# Tuning a nanobody against a DUF559 protein

The target is a DUF559 domain-containing protein from the bacterial candidate phyla, and the sequence shown may be just one domain of it.

Target sequence: MTKIYARKDRKIIRNKLRQNMTKSETVFWKYAKRKNLGYLFRRQYSIGKYIVDFYCPALKLIIEIDGITHLDEDVYNNDVIRQKYLENLGHKILRFKSEEILLNLHAVLENLSIYLKEREKQLQTSASPLPSLRRSGTSS

The site centers on a target helix running from about His106 to Thr125 and a neighboring strand, Lys92 to Phe96. The binder is a nanobody (VHH) of 113 residues.

Starting binder: DVQLQASGGGSVQAGGSLRLSCVASQNLSRFNLLGWYRQVPGSQRERVALIFGNAPLYAGSVEGRFTISRDNAKNSIYLQMNNLKPEDSAVYYCRAQTTRAYWGQGTQVTVSS

A model of the two together, with the target as the first chain:
């Protein structure tokens, strides 16, 4: 298994990025840390050559706040390459704008909780499409 | 307040395709959870597809056949439905959520064998 997660040199970089964490990332982390959302999240986590804002290993789920804008074609193209790389490793990527976190946190957290539970169900059934999918389709 | 106008339903034979549309009366970018639900008479509404931000999830019965998408420039949510089956027949409702949920009025999909 390749070591595409958490490397020593990336750990030093992660510590510096934590010091520059934006206000919206700080607010989100308050509610995500210590399994407060029902799953373990890590912040400023390395996956390959990229550092992601928040990562849930159990769900292969990346959360990014105030992602890259379309101000520059090169920045946009590099973000597309980054996203494809991470998705090819089997990750889902959720992107929030800072204003969603700062102005609408309660709804974001409620909706995120729904998504996390559905993602967990998806991963539990993805290795074998078993009859449990039929029972999941009947829940209200 | 926010209104959602659903359209694109109709009658189609099994194996056919339909594209549902849902137009929001306000800027769609303010909603971080969007979805499509369906209901047959006498049953509860069931979740068909979610999109949270730009990350879609599907019910197992429709995965690989249906695609949810959003177009913030057009204030629209879409459900592309391919390889339709008679059991897909239902009234389809779009939903948009922030602090409260808003529902479209529904659009009928009828798939004949």
């Amino acid at each position: 298994m390749t070591k595409i997660y958490a490397r020593k040199d990336r750990k030093i970089i992660r510590n510096k990025l934590r010091q520059n964490m934006t206000k919206s990332e700080t607010v989100f982390w308050k509610y995500a840390k210590r399994k407060n959302l029902g799953y373990l999240f890590r912040r400023q986590y390395s996956i390959g050559k990229y550092i992601v804002d928040f990562y849930c290993p159990a769900l292969k789920l990346i959360i990014e706040i105030d992602g890259i804008t379309h101000l520059d074609e090169d920045v946009y193209n590099n973000d597309v390459i980054r996203q494809k790389y991470l998705e090819n490793l089997g990750h889902k990527i959720l992107r929030f704008k800072s204003e969603e976190i700062l102005l609408n946190l309660h709804a974001v957290l409620e909706n995120l909780s729904i998504y996390l539970k559905e993602r967990e169900k998806q991963l539990q059934t993805s290795a074998s499409p078993l009859p449990s999918l039929r029972r999941s389709g009947t829940s209200s | 307040d926010v209104q959602l106008q659903a359209s694109g339903g109709g009658s189609v034979q099994a194996g056919g395709s339909l594209r549902l549309s849902c137009v929001a009366s306000q800027n769609l970018s303010r909603f971080n959870l969007l979805g499509w639900y369906r209901q047959v008479p006498g049953s509860q509404r069931e979740r068909v597809a979610l999109i949270f931000g730009n990350a879609p999830l599907y019910a197992g019965s429709v995965e690989g056949r249906f695609t949810i998408s959003r177009d913030n420039a057009k204030n629209s949510i879409y459900l592309q439905m391919n390889n339709l089956k008679p059991e897909d027949s239902a009234v389809y409702y779009c939903r948009a959520q922030t602090t409260r949920a808003y529902w479209g009025q529904g659009t009928q999909v009828t798939v004949s064998s």

Residues are numbered sequentially along each chain, not by an antibody scheme. All structures are computed, and every effect on binding is a judgment of a modelled interface rather than a measurement. Each variant carries one binder mutation and is compared with the parent, the best design up to that point.

## 1. Leucine 50 to phenylalanine

Q: The binder's Leu50, in CDR2, only grazes the target's Ile114 and Glu118. After mutating leucine 50 to phenylalanine, is the binder predicted to bind more or less avidly?

A: Less avidly, it seems, and the parent stays. The variant has no reliable bound pose. A rigid ring may fit poorly where leucine sits, though such light contacts offer little explanation.

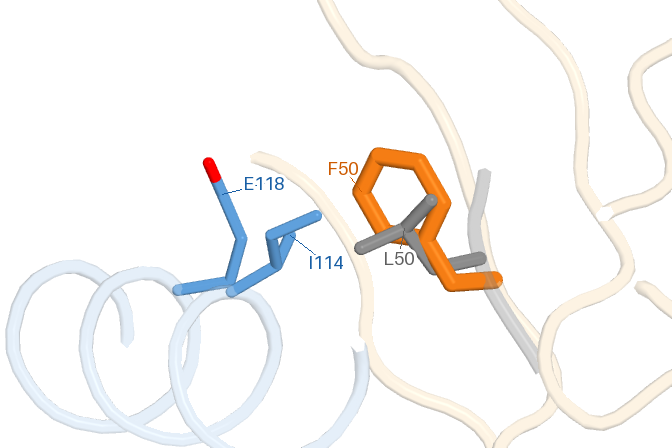
Leucine 50 to phenylalanine near the target's Ile114 and Glu118, with the old side chain gray, the new one orange and target residues blue. Only one of the repeated predictions is pictured each time, with dashes for its possible hydrogen bonds; the text follows the consensus of the predictions, so the two can differ.

## 2. Leucine 33 to glutamine

Q: In CDR1, the binder's Leu33 rests against the target's Asn111. Predict the direction in which leucine 33 to glutamine shifts affinity.

A: Downward; predicted affinity drops, and the mutation is discarded. The complex cannot be modelled with confidence. An amide might seem a natural partner for asparagine, but leucine's nonpolar shape probably serves this spot better.

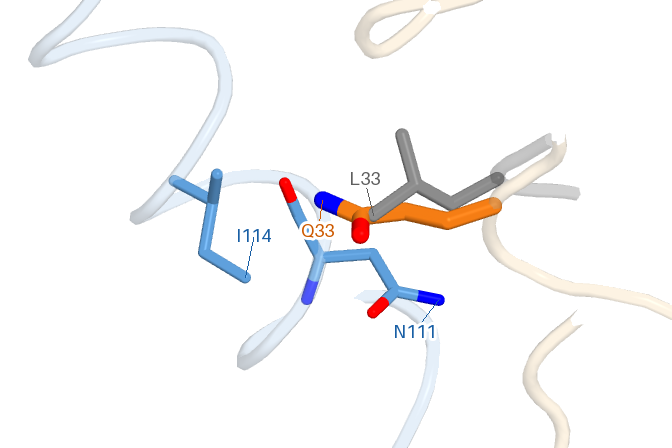
Leucine 33 to glutamine, laid onto the parent's pose, with the target's Asn111 and Ile114.

## 3. Leucine 50 to serine

Q: The binder's Leu50 lies just within reach of the target's Ile114 and Glu118. Good or bad for predicted binding: leucine 50 to serine?

A: Bad, so leucine remains. No dependable pose emerges. Since both a larger and a smaller residue fare worse, leucine may supply a fit that matters more than its faint contacts suggest.

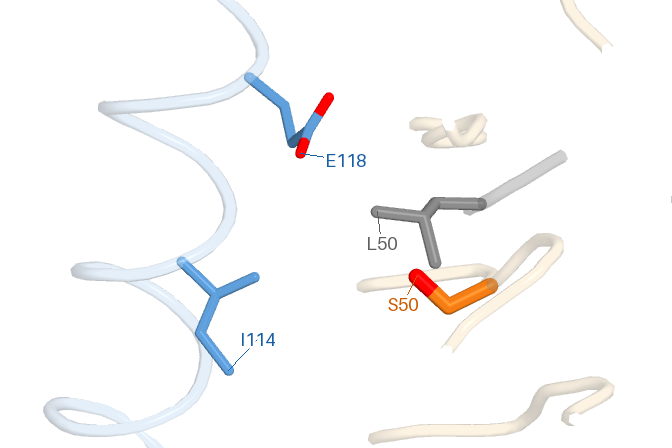
Leucine 50 to serine, with the target's Ile114 and Glu118.

## 4. Glutamine 97 to lysine

Q: The binder's Gln97, in CDR3, lies against the target's Asn111 and hydrogen-bonds to it. Estimate whether glutamine 97 to lysine improves, impairs or maintains binding.

A: It likely improves binding, by a large predicted margin, and this variant becomes the parent. Lys97 keeps both interactions with Asn111, forms a salt bridge with the target's Glu110 and leans on Ile114. The pose shifts too: the binder's Leu33 now meets Ile114, while its Arg47 and Leu50 settle against Glu118.

Lysine offers a positive tip on a long hydrocarbon stem, which plausibly suits a patch where an acidic residue adjoins a nonpolar one. Some of the gain may come from the closer seating along the helix.

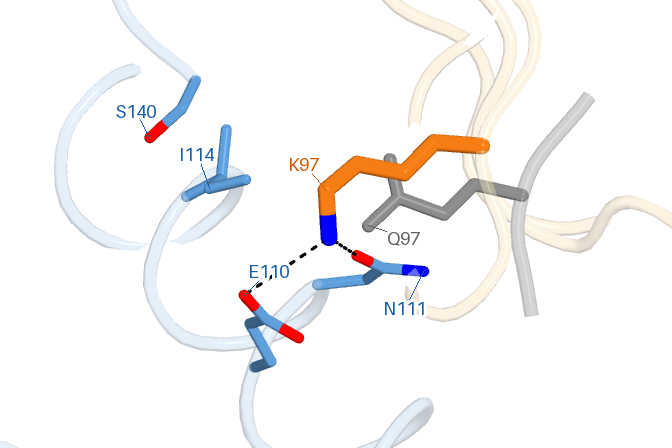
Glutamine 97 to lysine, with the target's Glu110, Asn111, Ile114 and Ser140.

## 5. Leucine 33 to histidine

Q: The binder's Leu33 now contacts both Asn111 and Ile114 of the target. After mutating leucine 33 to histidine, should we expect more or less avid binding?

A: Much less avid, it seems, and the Lys97 parent is retained. The variant's placement is uncertain. A flat, polar ring is probably a poor substitute for a branched aliphatic side chain beside Ile114.

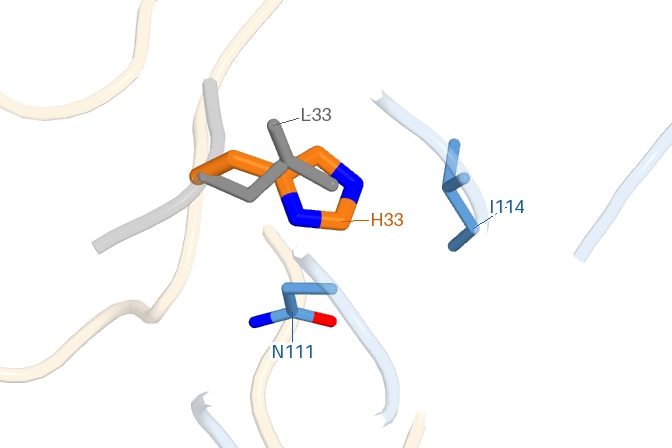
Leucine 33 to histidine, laid onto the parent's pose, with the target's Asn111 and Ile114.

## 6. Leucine 50 to glycine

Q: In this parent, the binder's Leu50 sits against the target's Glu118. Predict which way leucine 50 to glycine shifts affinity.

A: Sharply downward, by the prediction, so Leu50 stays. No trustworthy bound arrangement is found. Removing the side chain gives up its packing and adds backbone flexibility, which may loosen the start of CDR2.

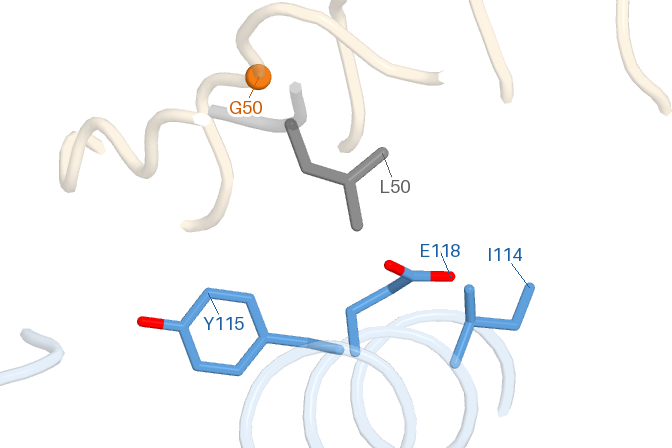
Leucine 50 to glycine, with the target's Ile114, Tyr115 and Glu118.

## 7. Alanine 55 to tryptophan

Q: The binder's Ala55, in CDR2, hydrogen-bonds through its backbone to the target's Tyr115. Good or bad for predicted binding: alanine 55 to tryptophan?

A: Very bad, and the mutation is dropped. The binder no longer docks convincingly. A backbone bond holds the loop close to the target, probably leaving too little room for a bulky indole ring.

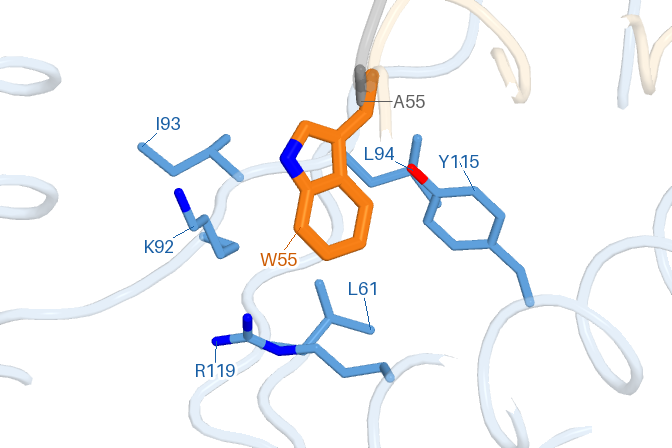
Alanine 55 to tryptophan, with the target's Leu61, Lys92, Ile93, Leu94, Tyr115 and Arg119.

## 8. Tyrosine 58 to phenylalanine

Q: The binder's Tyr58, in CDR2, just brushes the target's Gln122. Estimate whether tyrosine 58 to phenylalanine improves, impairs or maintains binding.

A: It likely maintains binding, and the parent is not replaced. Phe58 has the same marginal contact with Gln122. The lost hydroxyl apparently contributes little at this edge of the interface.

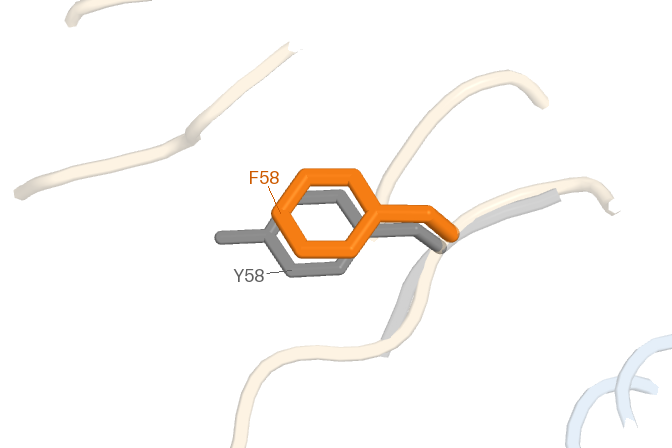
Tyrosine 58 to phenylalanine, with no target residue close enough to be drawn.

## 9. Leucine 57 to glutamine

Q: The binder's Leu57, in CDR2, nestles among the target's Tyr115, Glu118, Arg119 and Gln122. After mutating leucine 57 to glutamine, is the binder predicted to bind more or less avidly?

A: Far less avidly, it seems, so leucine is kept. The modelled complex becomes unreliable. Although these target residues have polar tips, the tyrosine ring and the others' carbon stems probably form a nonpolar cradle that suits leucine better than an amide.

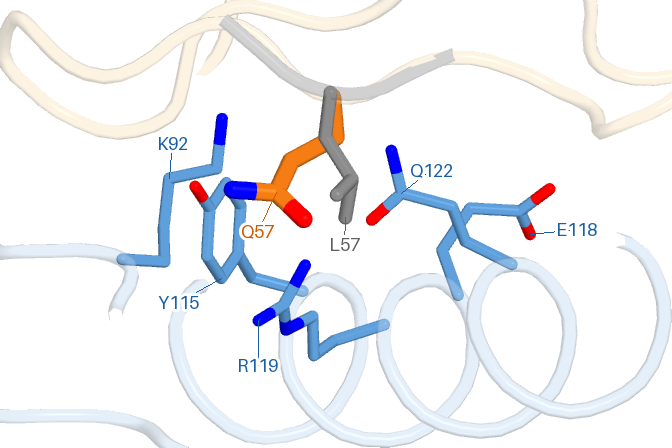
Leucine 57 to glutamine, laid onto the parent's pose, with the target's Lys92, Tyr115, Glu118, Arg119 and Gln122.

## 10. Glycine 53 to asparagine

Q: The binder's Gly53, in CDR2, makes no consistent contact with the target. Predict the direction in which glycine 53 to asparagine shifts affinity.

A: Upward; predicted affinity rises, and Asn53 joins Lys97 in the new parent. The asparagine hydrogen-bonds to the target's Arg95 backbone and to Glu100, and the binder's Ala55 gains contact with the target's Leu94. Asparagine tolerates many of the turn shapes that glycine adopts, so it may preserve the loop while tying it to the target strand.

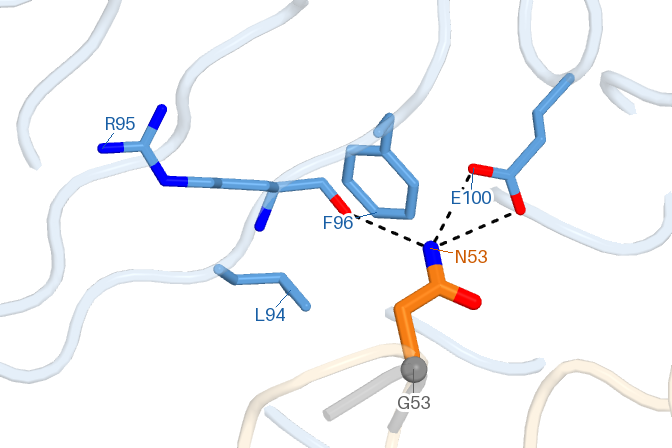
Glycine 53 to asparagine, with the target's Leu94, Arg95, Phe96 and Glu100.

## 11. Phenylalanine 52 to leucine

Q: The binder's Phe52, in CDR2, fills a largely hydrophobic pocket lined by the target's Leu94, Phe96, Asn111, Leu112 and Tyr115. Good or bad for predicted binding: phenylalanine 52 to leucine?

A: Good, and the parent now carries Leu52, Asn53 and Lys97. Leucine touches the same target residues, so the contacts alone do not explain the gain. A smaller, more adaptable side chain may sit more comfortably between strand and helix.

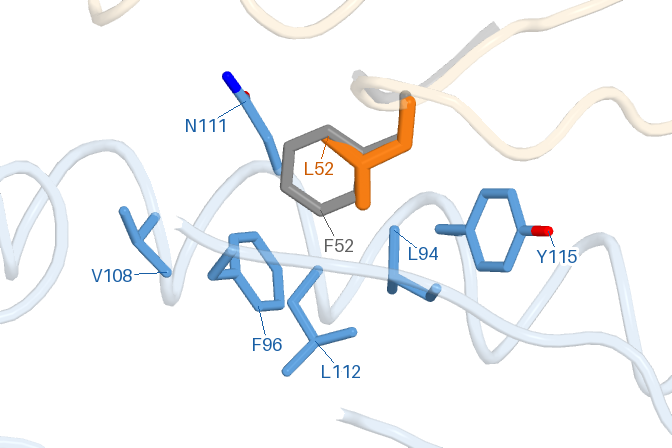
Phenylalanine 52 to leucine, with the target's Leu94, Phe96, Val108, Asn111, Leu112 and Tyr115.

## 12. Leucine 50 to tyrosine

Q: The binder's Leu50 still lies against the target's Glu118. Estimate whether leucine 50 to tyrosine improves, impairs or maintains binding.

A: It likely impairs binding severely, and the parent stands. The prediction yields no credible pose. Tyrosine, phenylalanine, serine and glycine all do worse here, suggesting a space matched to a medium-sized aliphatic residue.

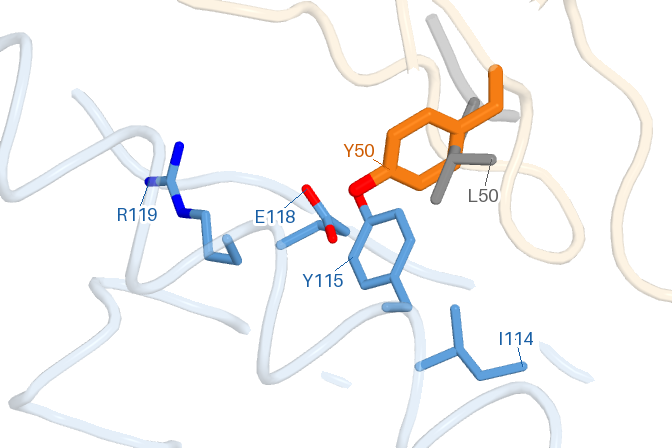
Leucine 50 to tyrosine, laid onto the parent's pose, with the target's Ile114, Tyr115, Glu118 and Arg119.

## 13. Proline 56 to alanine

Q: The backbone of the binder's Pro56, in CDR2, hydrogen-bonds to the target's Lys92. After mutating proline 56 to alanine, should we expect more or less avid binding?

A: Apparently neither; predicted binding looks about the same, and proline stays. Ala56 preserves the bond, and the binder's Leu50 picks up contact with the target's Tyr115. Because the Lys92 interaction uses the main chain, it probably does not need the proline ring.

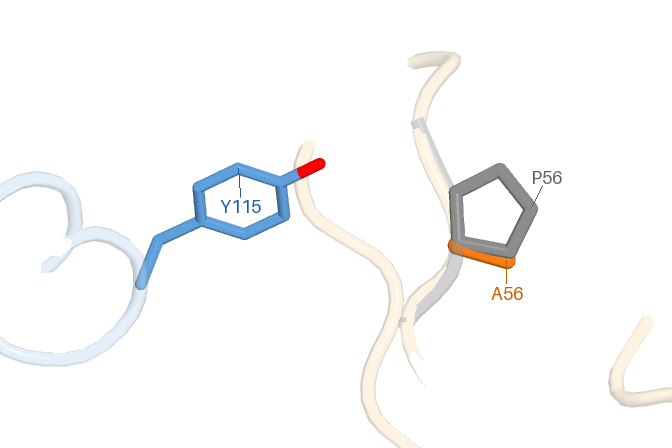
Proline 56 to alanine, with the target's Tyr115.

## 14. Leucine 33 to tyrosine

Q: The binder's Leu33 presses on the target's Asn111 and Ile114, as does its Lys97. Predict which way leucine 33 to tyrosine shifts affinity.

A: Downward; affinity likely drops, and the mutation is not kept. Tyr33 touches the same target residues, and new contacts join the binder's Leu50 to Tyr115 and its Thr99 to His106. However, Lys97 loses its packing against Asn111 and Ile114, perhaps crowded out by the ring. Like glutamine and histidine, tyrosine seems unable to reproduce leucine's compact, nonpolar fit.

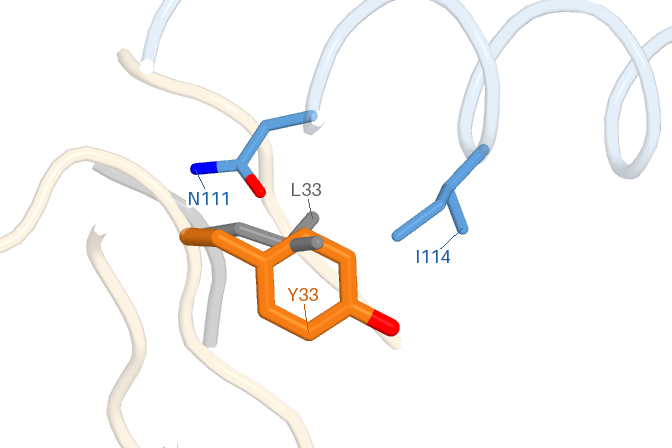
Leucine 33 to tyrosine, with the target's Asn111 and Ile114.

## 15. Leucine 57 to histidine

Q: The binder's Leu57 is tucked against the target's Tyr115, Glu118 and Arg119. Good or bad for predicted binding: leucine 57 to histidine?

A: Very bad, leaving the parent in place. The variant cannot be positioned with any assurance. As with glutamine, the likely cost is putting polar atoms where nonpolar packing is favored.

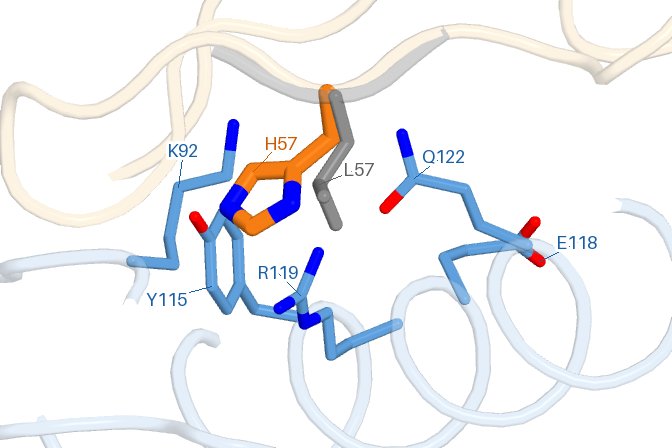
Leucine 57 to histidine, laid onto the parent's pose, with the target's Lys92, Tyr115, Glu118, Arg119 and Gln122.

## 16. Threonine 99 to serine

Q: The binder's Thr99, in CDR3, skims the target's His106, Ala107 and Glu110. Estimate whether threonine 99 to serine improves, impairs or maintains binding.

A: It likely maintains binding, and threonine is retained. Ser99 still skims Ala107 and Glu110 but no longer reaches His106. The missing methyl group seems to matter little at this peripheral position.

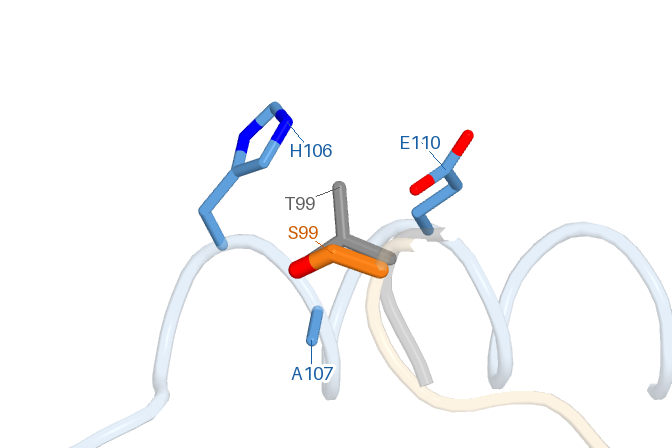
Threonine 99 to serine, with the target's His106, Ala107 and Glu110.

## The best design

Variant 11 is the best overall, combining glutamine 97 to lysine, glycine 53 to asparagine and phenylalanine 52 to leucine. Its interface is modelled with confidence, and its predicted binding is far better than the starting design's.

Final binder: DVQLQASGGGSVQAGGSLRLSCVASQNLSRFNLLGWYRQVPGSQRERVALILNNAPLYAGSVEGRFTISRDNAKNSIYLQMNNLKPEDSAVYYCRAKTTRAYWGQGTQVTVSS

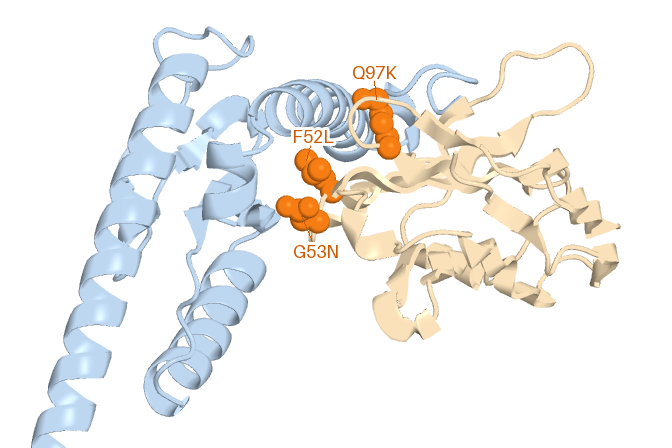
The whole final complex, with the target pale blue, the binder pale orange and side chains that differ from the start as orange spheres.

## What this target wants from a binder

Along the target helix, the predictions favor lysine at binder position 97, pairing with Glu110 while lying against Asn111 and Ile114. The binder's Asn32 and Thr98 backbone also hydrogen-bond to Asn111, and its framework residues Arg47 and Glu63 engage Glu118 and Gln122, respectively, though none of these is tested by mutation.

For packing, the predictions favor leucines: binder position 33 against Asn111 and Ile114, position 50 against Glu118, position 52 in the pocket between strand and helix, and position 57 beside Tyr115 and Arg119.

Along the target strand, they favor close hydrogen bonding from CDR2. The binder's Asn53 reaches the Arg95 backbone and nearby Glu100, Asn54 bonds to the backbone of Ile93 and Arg95, and the main chain at position 56 meets Lys92. Small Ala55 fits against Lys92, Leu94 and Tyr115.

The predictions disfavor polar or aromatic replacements at binder positions 33 and 57, either aromatic or tiny side chains at 50, and tryptophan's bulk at 55. The modest substitutions tried at 56, 58 and 99 are tolerated but bring no expected gain.